User: The target is a bacterial HTH marR-type domain-containing protein.

Target sequence: MAARRPLSKPQYEDLAAFRLRLRQFLRFSENAALAAGVTAQQYQALLVIKGFPGRDHVTIGELADRLLIRHHSAVGLTDRLVLENLVERCASEGDRRQVHVRLTARGERILAGLVATHREELRLAGPELRSLIQQVNLGETRAED

Starting minibinder: MSENEEEIEILEELAMALWELYQELEFEYFIIGANNDEASEEEFEELRSLIETVRRLYRAVQERLEELEA

The predicted pose of the binder on its target:
């Protein structure tokens, strides 16, 4: 197989510009979450639980999978969310000794406010991110002289 | 640090950030589409376009990482 071509300077510059704007958006998101009294990871957990396809509750395993964290980390995260009254554990019906997690009314209100805040920011950041990302090219296989 | 190691580090950080952005955008798109009749069709389409573009870049980053780590 031919040697992998390193990124050119212009490719590096385009990637860096997009990466910077993306990090600025993620920092905005982190600050918004903190202003609402939650960490960025807690905010992401609320998103996952509320947006889970077909239901409004998840198992701890499903939460871990969606957040790309280990199961025991999702257990600890769930414990903190319960302690802060953002989620509640509920028993699964039927065969279940599985613990399911759903948002509380407080968790719903915090999530709704953050979603609205993010939507406003995305009206500006979204077009900027899209414009920058469209310039990024990592997929060239060879020059087409 | 070699050029490959530097590029791998940058791409790994980018992949994590893209994944977080993707989850945010997917949720916003779903909520706006499901229950918000105040959103314009332009806002809805701009969000869908951004989601698609982020997904493609995420895939490209993963493919590049596989190539560099092979």
């Amino acid at each position: 197989m031919a040697a992998r071509r390193p990124l050119s300077k212009p490719q590096y510059e385009d990637l860096a510009a997009f990466r910077l704007r993306l990090r600025q958006f993620l920092r905005f998101s982190e600050n918004a979450a903190l202003a609402a009294g939650v960490t960025a990871q807690q905010y992401q957990a609320l998103l996952v639980i509320k947006g889970f396809p077909g239901r409004d509750h998840v198992t701890i395993g499903e939460l871990a999978d969606r957040l790309l964290i280990r199961h025991h980390s999702a257990v600890g995260l769930t414990d903190r969310l319960v302690l802060e009254n953002l989620v509640e554990r509920c028993a699964s019906e039927g065969d279940r000794r599985q613990v399911h997690v759903r948002l509380t009314a407080r968790g719903e209100r915090i999530l709704a406010g953050l979603v609205a805040t993010h939507r406003e920011e995305l009206r500006l950041a979204g077009p900027e991110l899209r414009s920058l990302i469209q310039q990024v090219n990592l997929g060239e296989t060879r020059a087409e002289d | 640090m070699s050029e490959n190691e530097e590029e791998i580090e940058i791409l790994e950080e980018l992949a994590m950030a893209l994944w977080e952005l993707y989850q945010e955008l997917e949720f916003e798109y779903f909520i706006i589409g499901a229950n918000n009749d105040e959103a314009s069709e332009e806002e809805f389409e701009e969000l869908r376009s951004l989601i698609e573009t982020v997904r493609r870049l995420y895939r490209a980053v993963q493919e590049r990482l596989e190539e560099l780590e092979a």

Expert: Every structure and outcome here is a prediction, and none rests on a binding measurement.

User: What does F27Q do in the binder's first helix?

Expert: The mutant ranks lower than the starting design, which remains the baseline. Binder Phe27 lies against target Leu47, Lys50, Gly51, Leu111 and Val115. Glutamine keeps Leu47 and Gly51 and reaches Val48, but lets go of the rest. A polar amide probably suits this largely nonpolar pocket poorly.

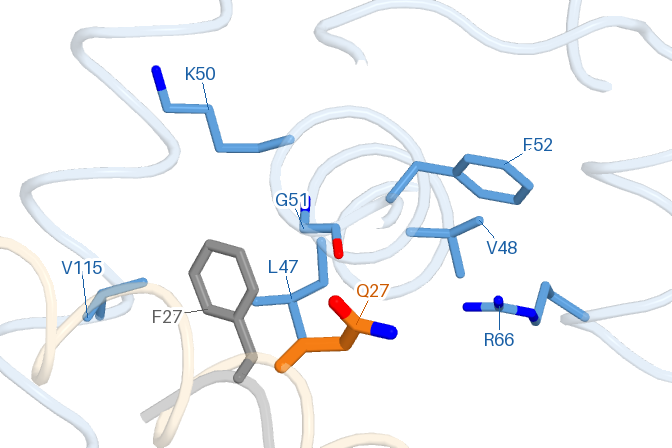
F27Q near target Leu47, Gly51 and Val115, with the old side chain gray, the new one orange and target residues blue. Each close-up shows one of several predicted models, with close polar atoms joined by dashes; the text counts only contacts that most of the models share.

User: And F27M at the same position?

Expert: It ranks far lower, and the binder can no longer be placed reliably on the target. Methionine is nonpolar too, so the pocket may need a particular shape that a flexible, unbranched chain lacks.

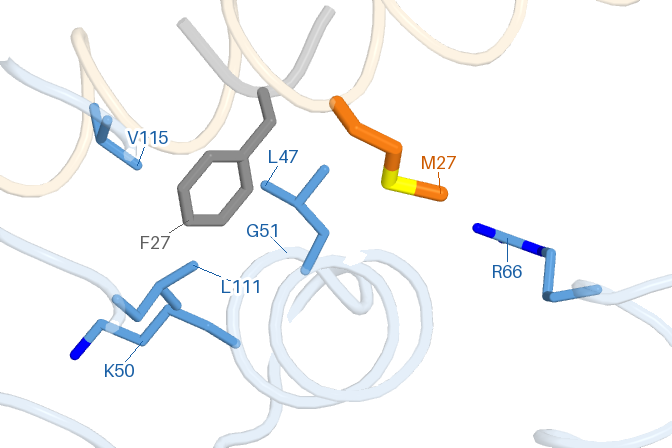
F27M with target Leu47, Leu111 and Val115.

User: What about E24I, a turn earlier?

Expert: This mutation is computed to be strongly favorable, and the mutant becomes the baseline. Binder Glu24 hydrogen-bonds to target Tyr43 and rests against it and His118. Isoleucine gives up the bond, keeps both neighbors and adds target Phe25. Binder Glu20, Phe30 and Ile31 also gain contacts. Among these rings, nonpolar packing seems worth more than a hydrogen bond that requires partly burying a charge.

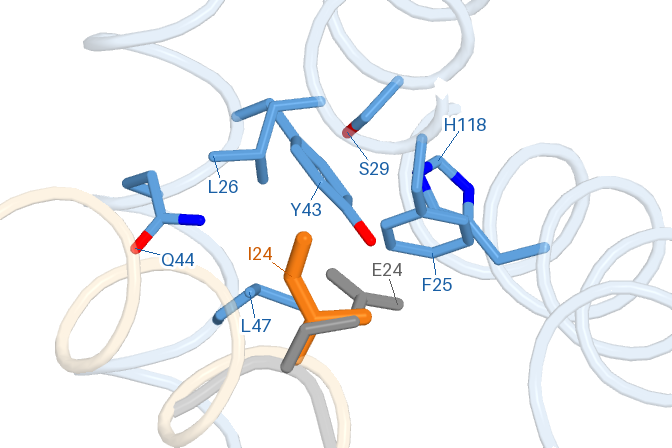
E24I among target Phe25, Tyr43 and His118.

User: How does N35M fare, further along that helix?

Expert: It is expected to hurt badly, leaving no dependable model of the complex. Binder Asn35 has no consistent partner on the target, so the contacts do not explain the loss.

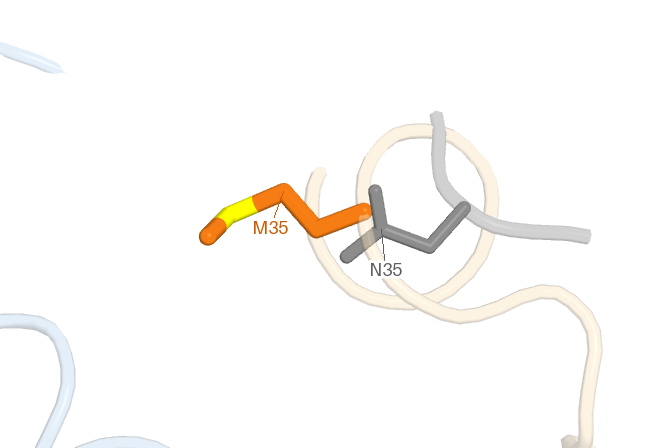
N35M overlaid on the earlier design's pose, with no target residue near enough to draw.

User: What happens with E7A/L14W/R64M?

Expert: The mutant ranks far lower, and its placement is uncertain. In the baseline, binder Glu7 and Arg64 touch target Leu7, Arg64 hydrogen-bonds to the backbone of target Arg5, and binder Leu14 meets target Phe18. Tryptophan might crowd that spot, but no single mutation can be blamed.

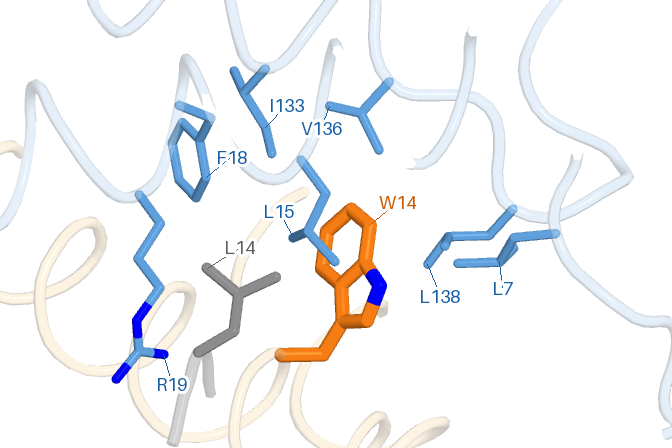
L14W with target Leu15, Phe18 and Arg19.

User: And I32M?

Expert: The prediction is strongly unfavorable, with no trustworthy binding pose. Binder Ile32 leans on target Arg119, and its compact, branched shape may support that contact better than methionine does.

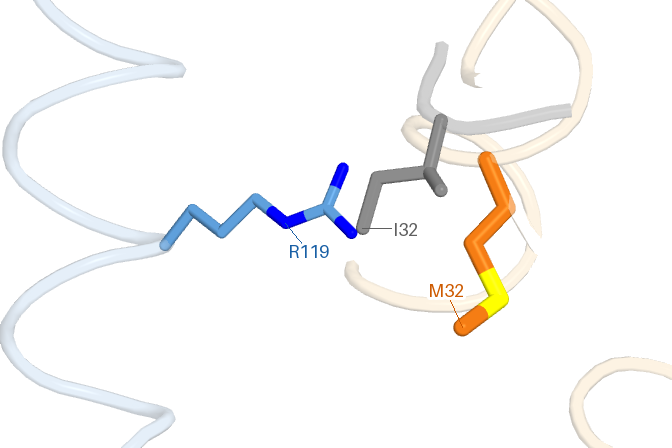
I32M beside target Arg119.

User: What does L57N do in the second helix?

Expert: It ranks far lower and yields no convincing complex. Binder Leu57 nestles among target Phe18, Ile133 and Leu138. Asparagine would put an amide against side chains that cannot hydrogen-bond to it, a likely reason for the drop.

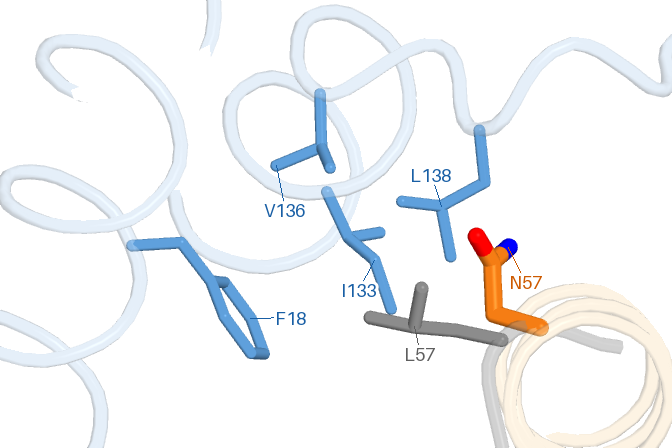
L57N with target Phe18, Ile133 and Leu138.

User: How about F27L?

Expert: The ranking is about unchanged, so the binder keeps Phe27. Leucine holds target Leu47, Lys50 and Leu111 while losing Gly51 and Val115, and binder Asp37 gains a salt bridge to target Arg119. Set beside glutamine and methionine, this suggests the pocket accepts a nonpolar side chain that is either ringed or branched.

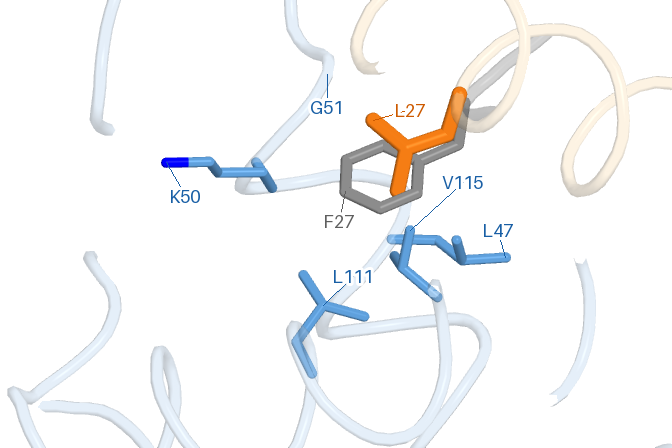
F27L with target Leu47, Lys50 and Leu111.

User: What is the effect of L50N?

Expert: A large penalty is expected, and the pose becomes unreliable. Binder Leu50 covers target Gly126 and Arg130. Asparagine probably covers this surface less well, and it is also less inclined to form a helix.

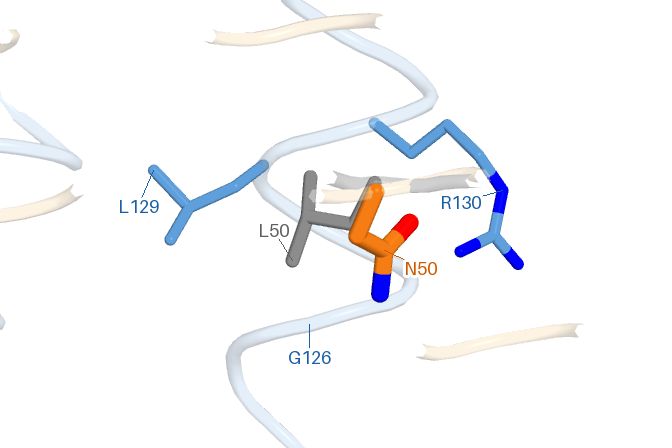
L50N overlaid on the earlier design's pose, near target Gly126, Leu129 and Arg130.

User: And V61L, later in that helix?

Expert: It ranks level with the baseline and is not kept. Valine and leucine both touch target Leu138, while other contacts shift in both directions. Either aliphatic side chain appears adequate.

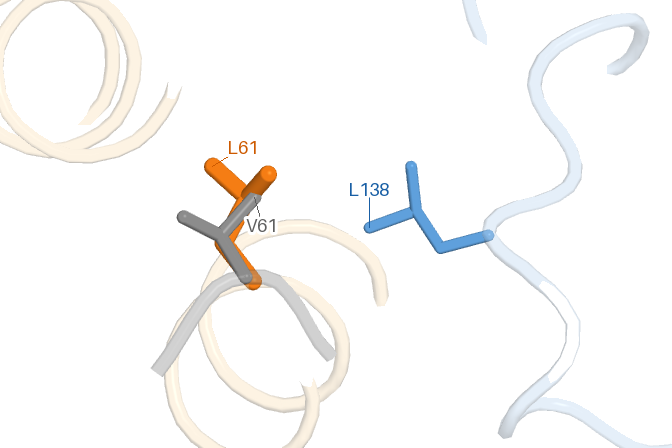
V61L beside target Leu138.

User: What does E20F do in the first helix?

Expert: It is computed to be roughly neutral, so the baseline stands. Binder Glu20 rests on target Leu26 and Gln44, whereas phenylalanine keeps only Gln44. Binder Gln23 also loses its hydrogen bond to the backbone of target Arg66. The negative charge at position 20 seems dispensable.

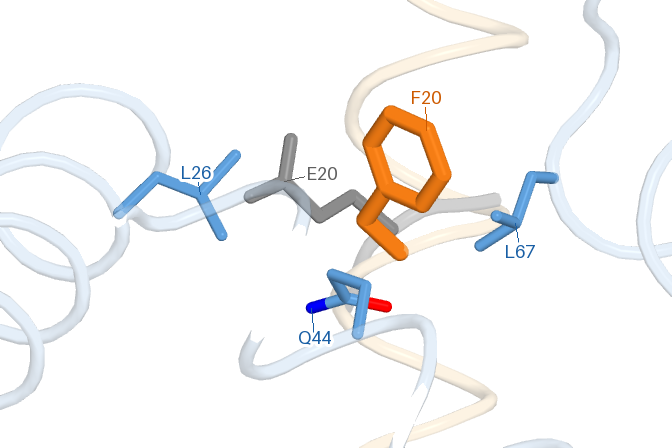
E20F with target Leu26, Gln44 and Leu67.

User: What about E43D in the second helix?

Expert: The mutant ranks far lower. Binder Glu43 forms salt bridges with target Arg119 and Arg123, but the shorter aspartate reaches only Arg123. Contacts of binder Ile10, Glu28 and Arg64 also disappear, so the lost reach may unsettle the wider interface.

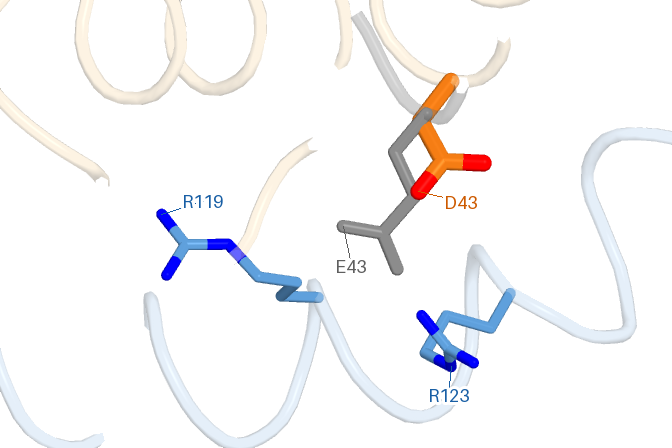
E43D with target Arg119 and Arg123.

User: How does L25M/E28I/E67Q come out?

Expert: This combination is computed to be very unfavorable, with no settled placement on the target. In the baseline, binder Leu25 meets target Leu122, binder Glu28 lies along target Val115, Arg119 and Leu122, and binder Glu67 contacts target Arg4. Removing acids near arginines could contribute, but the effects cannot be separated.

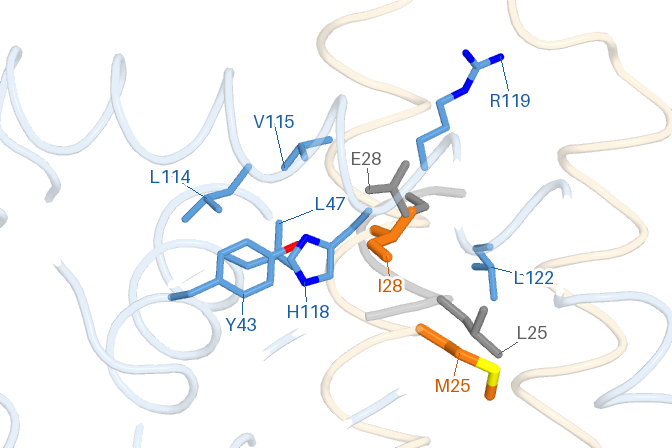
L25M and E28I near target Val115, Arg119 and Leu122.

User: And E20D?

Expert: It is expected to hurt a great deal. Aspartate loses target Leu26 and only grazes Gln44, and the distant binder residues Ile10 and Arg64 lose contacts too. Since phenylalanine is tolerated, reaching Gln44 may matter more than charge.

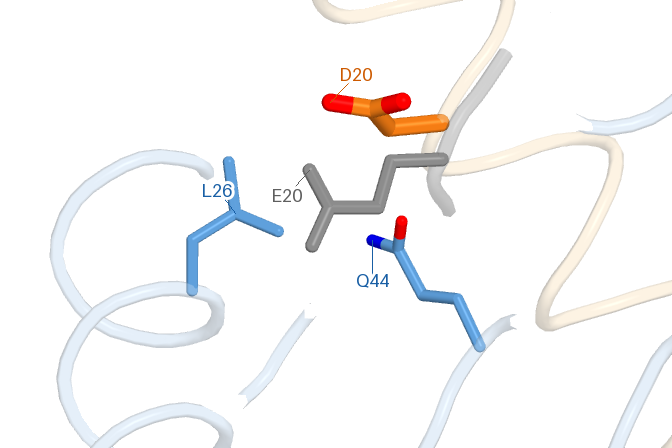
E20D with target Leu26 and Gln44.

User: What happens with E20Y/L50Q/V61W?

Expert: It ranks far below the baseline, without a credible pose. The replaced residues touch target Leu26 and Gln44, Gly126 and Arg130, and Leu138, respectively. A polar residue at binder position 50 recalls L50N, though either new ring could also be responsible.

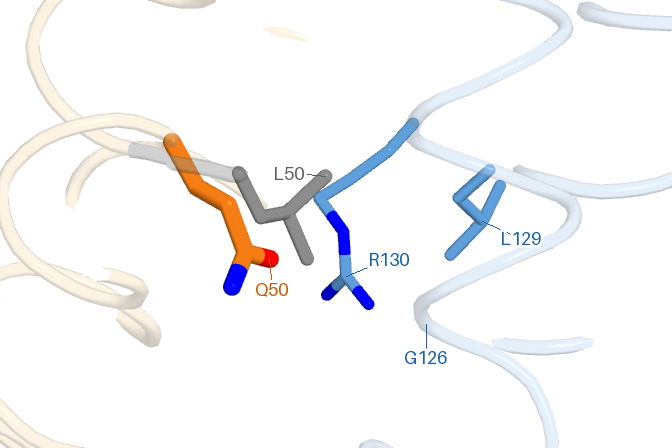
L50Q with target Gly126, Leu129 and Arg130.

User: What about E7M/E20K/Q23N?

Expert: This mutant ranks higher and becomes the baseline. Binder Met7 keeps target Leu7 and adds Tyr12. Binder Lys20 still lies on target Leu26 and Gln44, now with a backbone hydrogen bond to Gln44. Binder Asn23 retains the bond to the target's Arg66 backbone and also bonds to Gln44.

Elsewhere, binder Ile24 gains target Leu47, binder Glu43 loses its bridge to target Arg123, and binder Arg64 trades target Arg5 and Leu7 for the backbone of Leu138. The bonding around Gln44 plausibly helps, but the credit belongs to the mutations as a set.

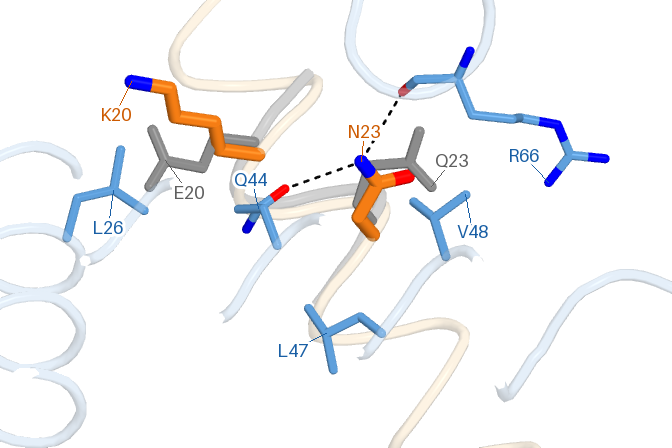
E20K and Q23N near target Leu26, Gln44 and Arg66.

User: How does T53A fare in the second helix?

Expert: The ranking hardly moves, and Thr53 stays. Alanine touches target Ile133 as threonine does, so the hydroxyl appears unnecessary. Binder Leu50 gains target Leu129, while binder Arg64 loses its bond to target Leu138.

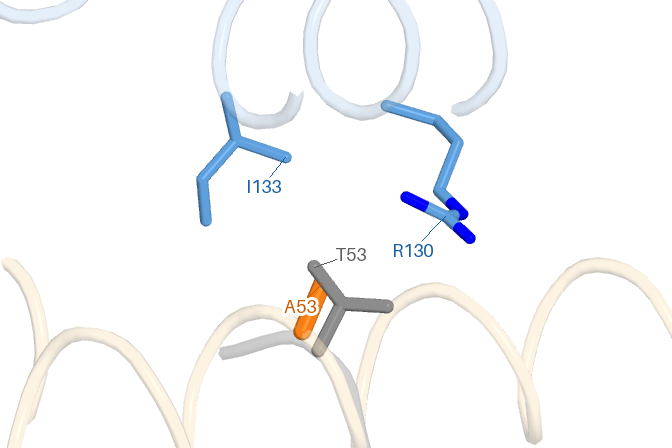
T53A with target Arg130 and Ile133.

User: And E28I/A60R/V61T?

Expert: Together they are expected to hurt severely. Binder position 28 shifts from target Val115 and Arg119 to His118, and Thr61 only brushes target Leu138, which valine packs against. Binder Arg60 gains a bond to the backbone of target Val136, but binder Trp19 and Lys20 lose their hydrogen bonds. E28I has now appeared in two unfavorable combinations, though never alone.

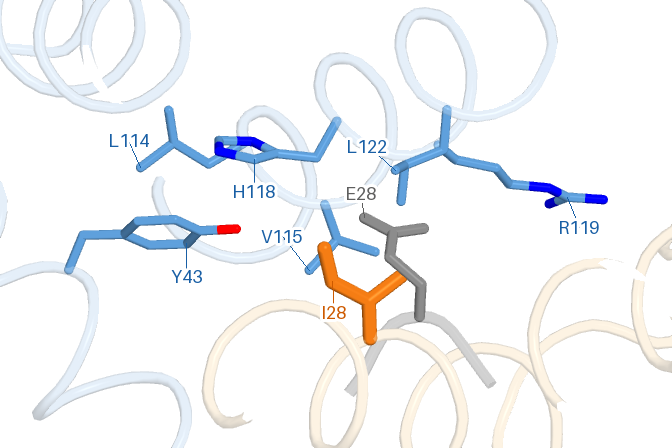
E28I with target Val115, His118 and Arg119.

User: What does A17N do in the first helix?

Expert: It neither helps nor hurts appreciably, so Ala17 stays. Asparagine keeps alanine's contact with target Leu22 and adds Leu26, and binder Glu43 regains its bridge to target Arg123. Extra contacts alone do not guarantee a higher rank.

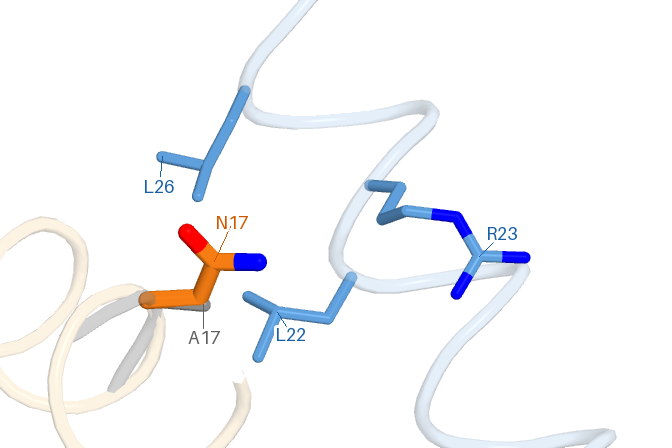
A17N with target Leu22, Arg23 and Leu26.

User: Which design is best overall?

Expert: The one carrying E7M/E20K/Q23N/E24I. It ranks far higher than the start, with a confidently predicted interface.

Final sequence: MSENEEMIEILEELAMALWKLYNILEFEYFIIGANNDEASEEEFEELRSLIETVRRLYRAVQERLEELEA

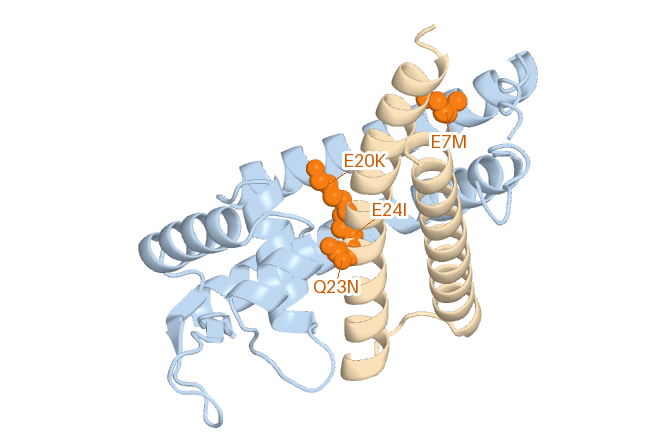
The final complex, with the target pale blue, the binder pale orange and side chains changed from the start as orange spheres.

User: What does this target want from a binder?

Expert: The predictions favor a nonpolar face spread over both helices. Binder position 24 prefers isoleucine to glutamate against target Phe25, Tyr43, Leu47 and His118. Position 27 takes phenylalanine or leucine near target Leu47 and Leu111. Binder Ile32, Leu50 and Leu57 are worth keeping, and position 61 accepts valine or leucine. Binder Leu14, Leu18 and Leu21 extend this face over target Phe18 and Leu22.

Around it, the models favor a side chain at binder position 20 long enough to reach target Gln44, with Lys20, Asn23 and Met7 supported only as a group. Acidic binder residues complement target arginines, as Glu13 does with Arg19 and Arg23, and Asp37 with Arg119. Binder positions 17 and 53 tolerate some variation.

The changes to avoid are amides at binder positions 27, 50 and 57, methionine at 27, 32 or 35, and shortening glutamate to aspartate at 20 or 43.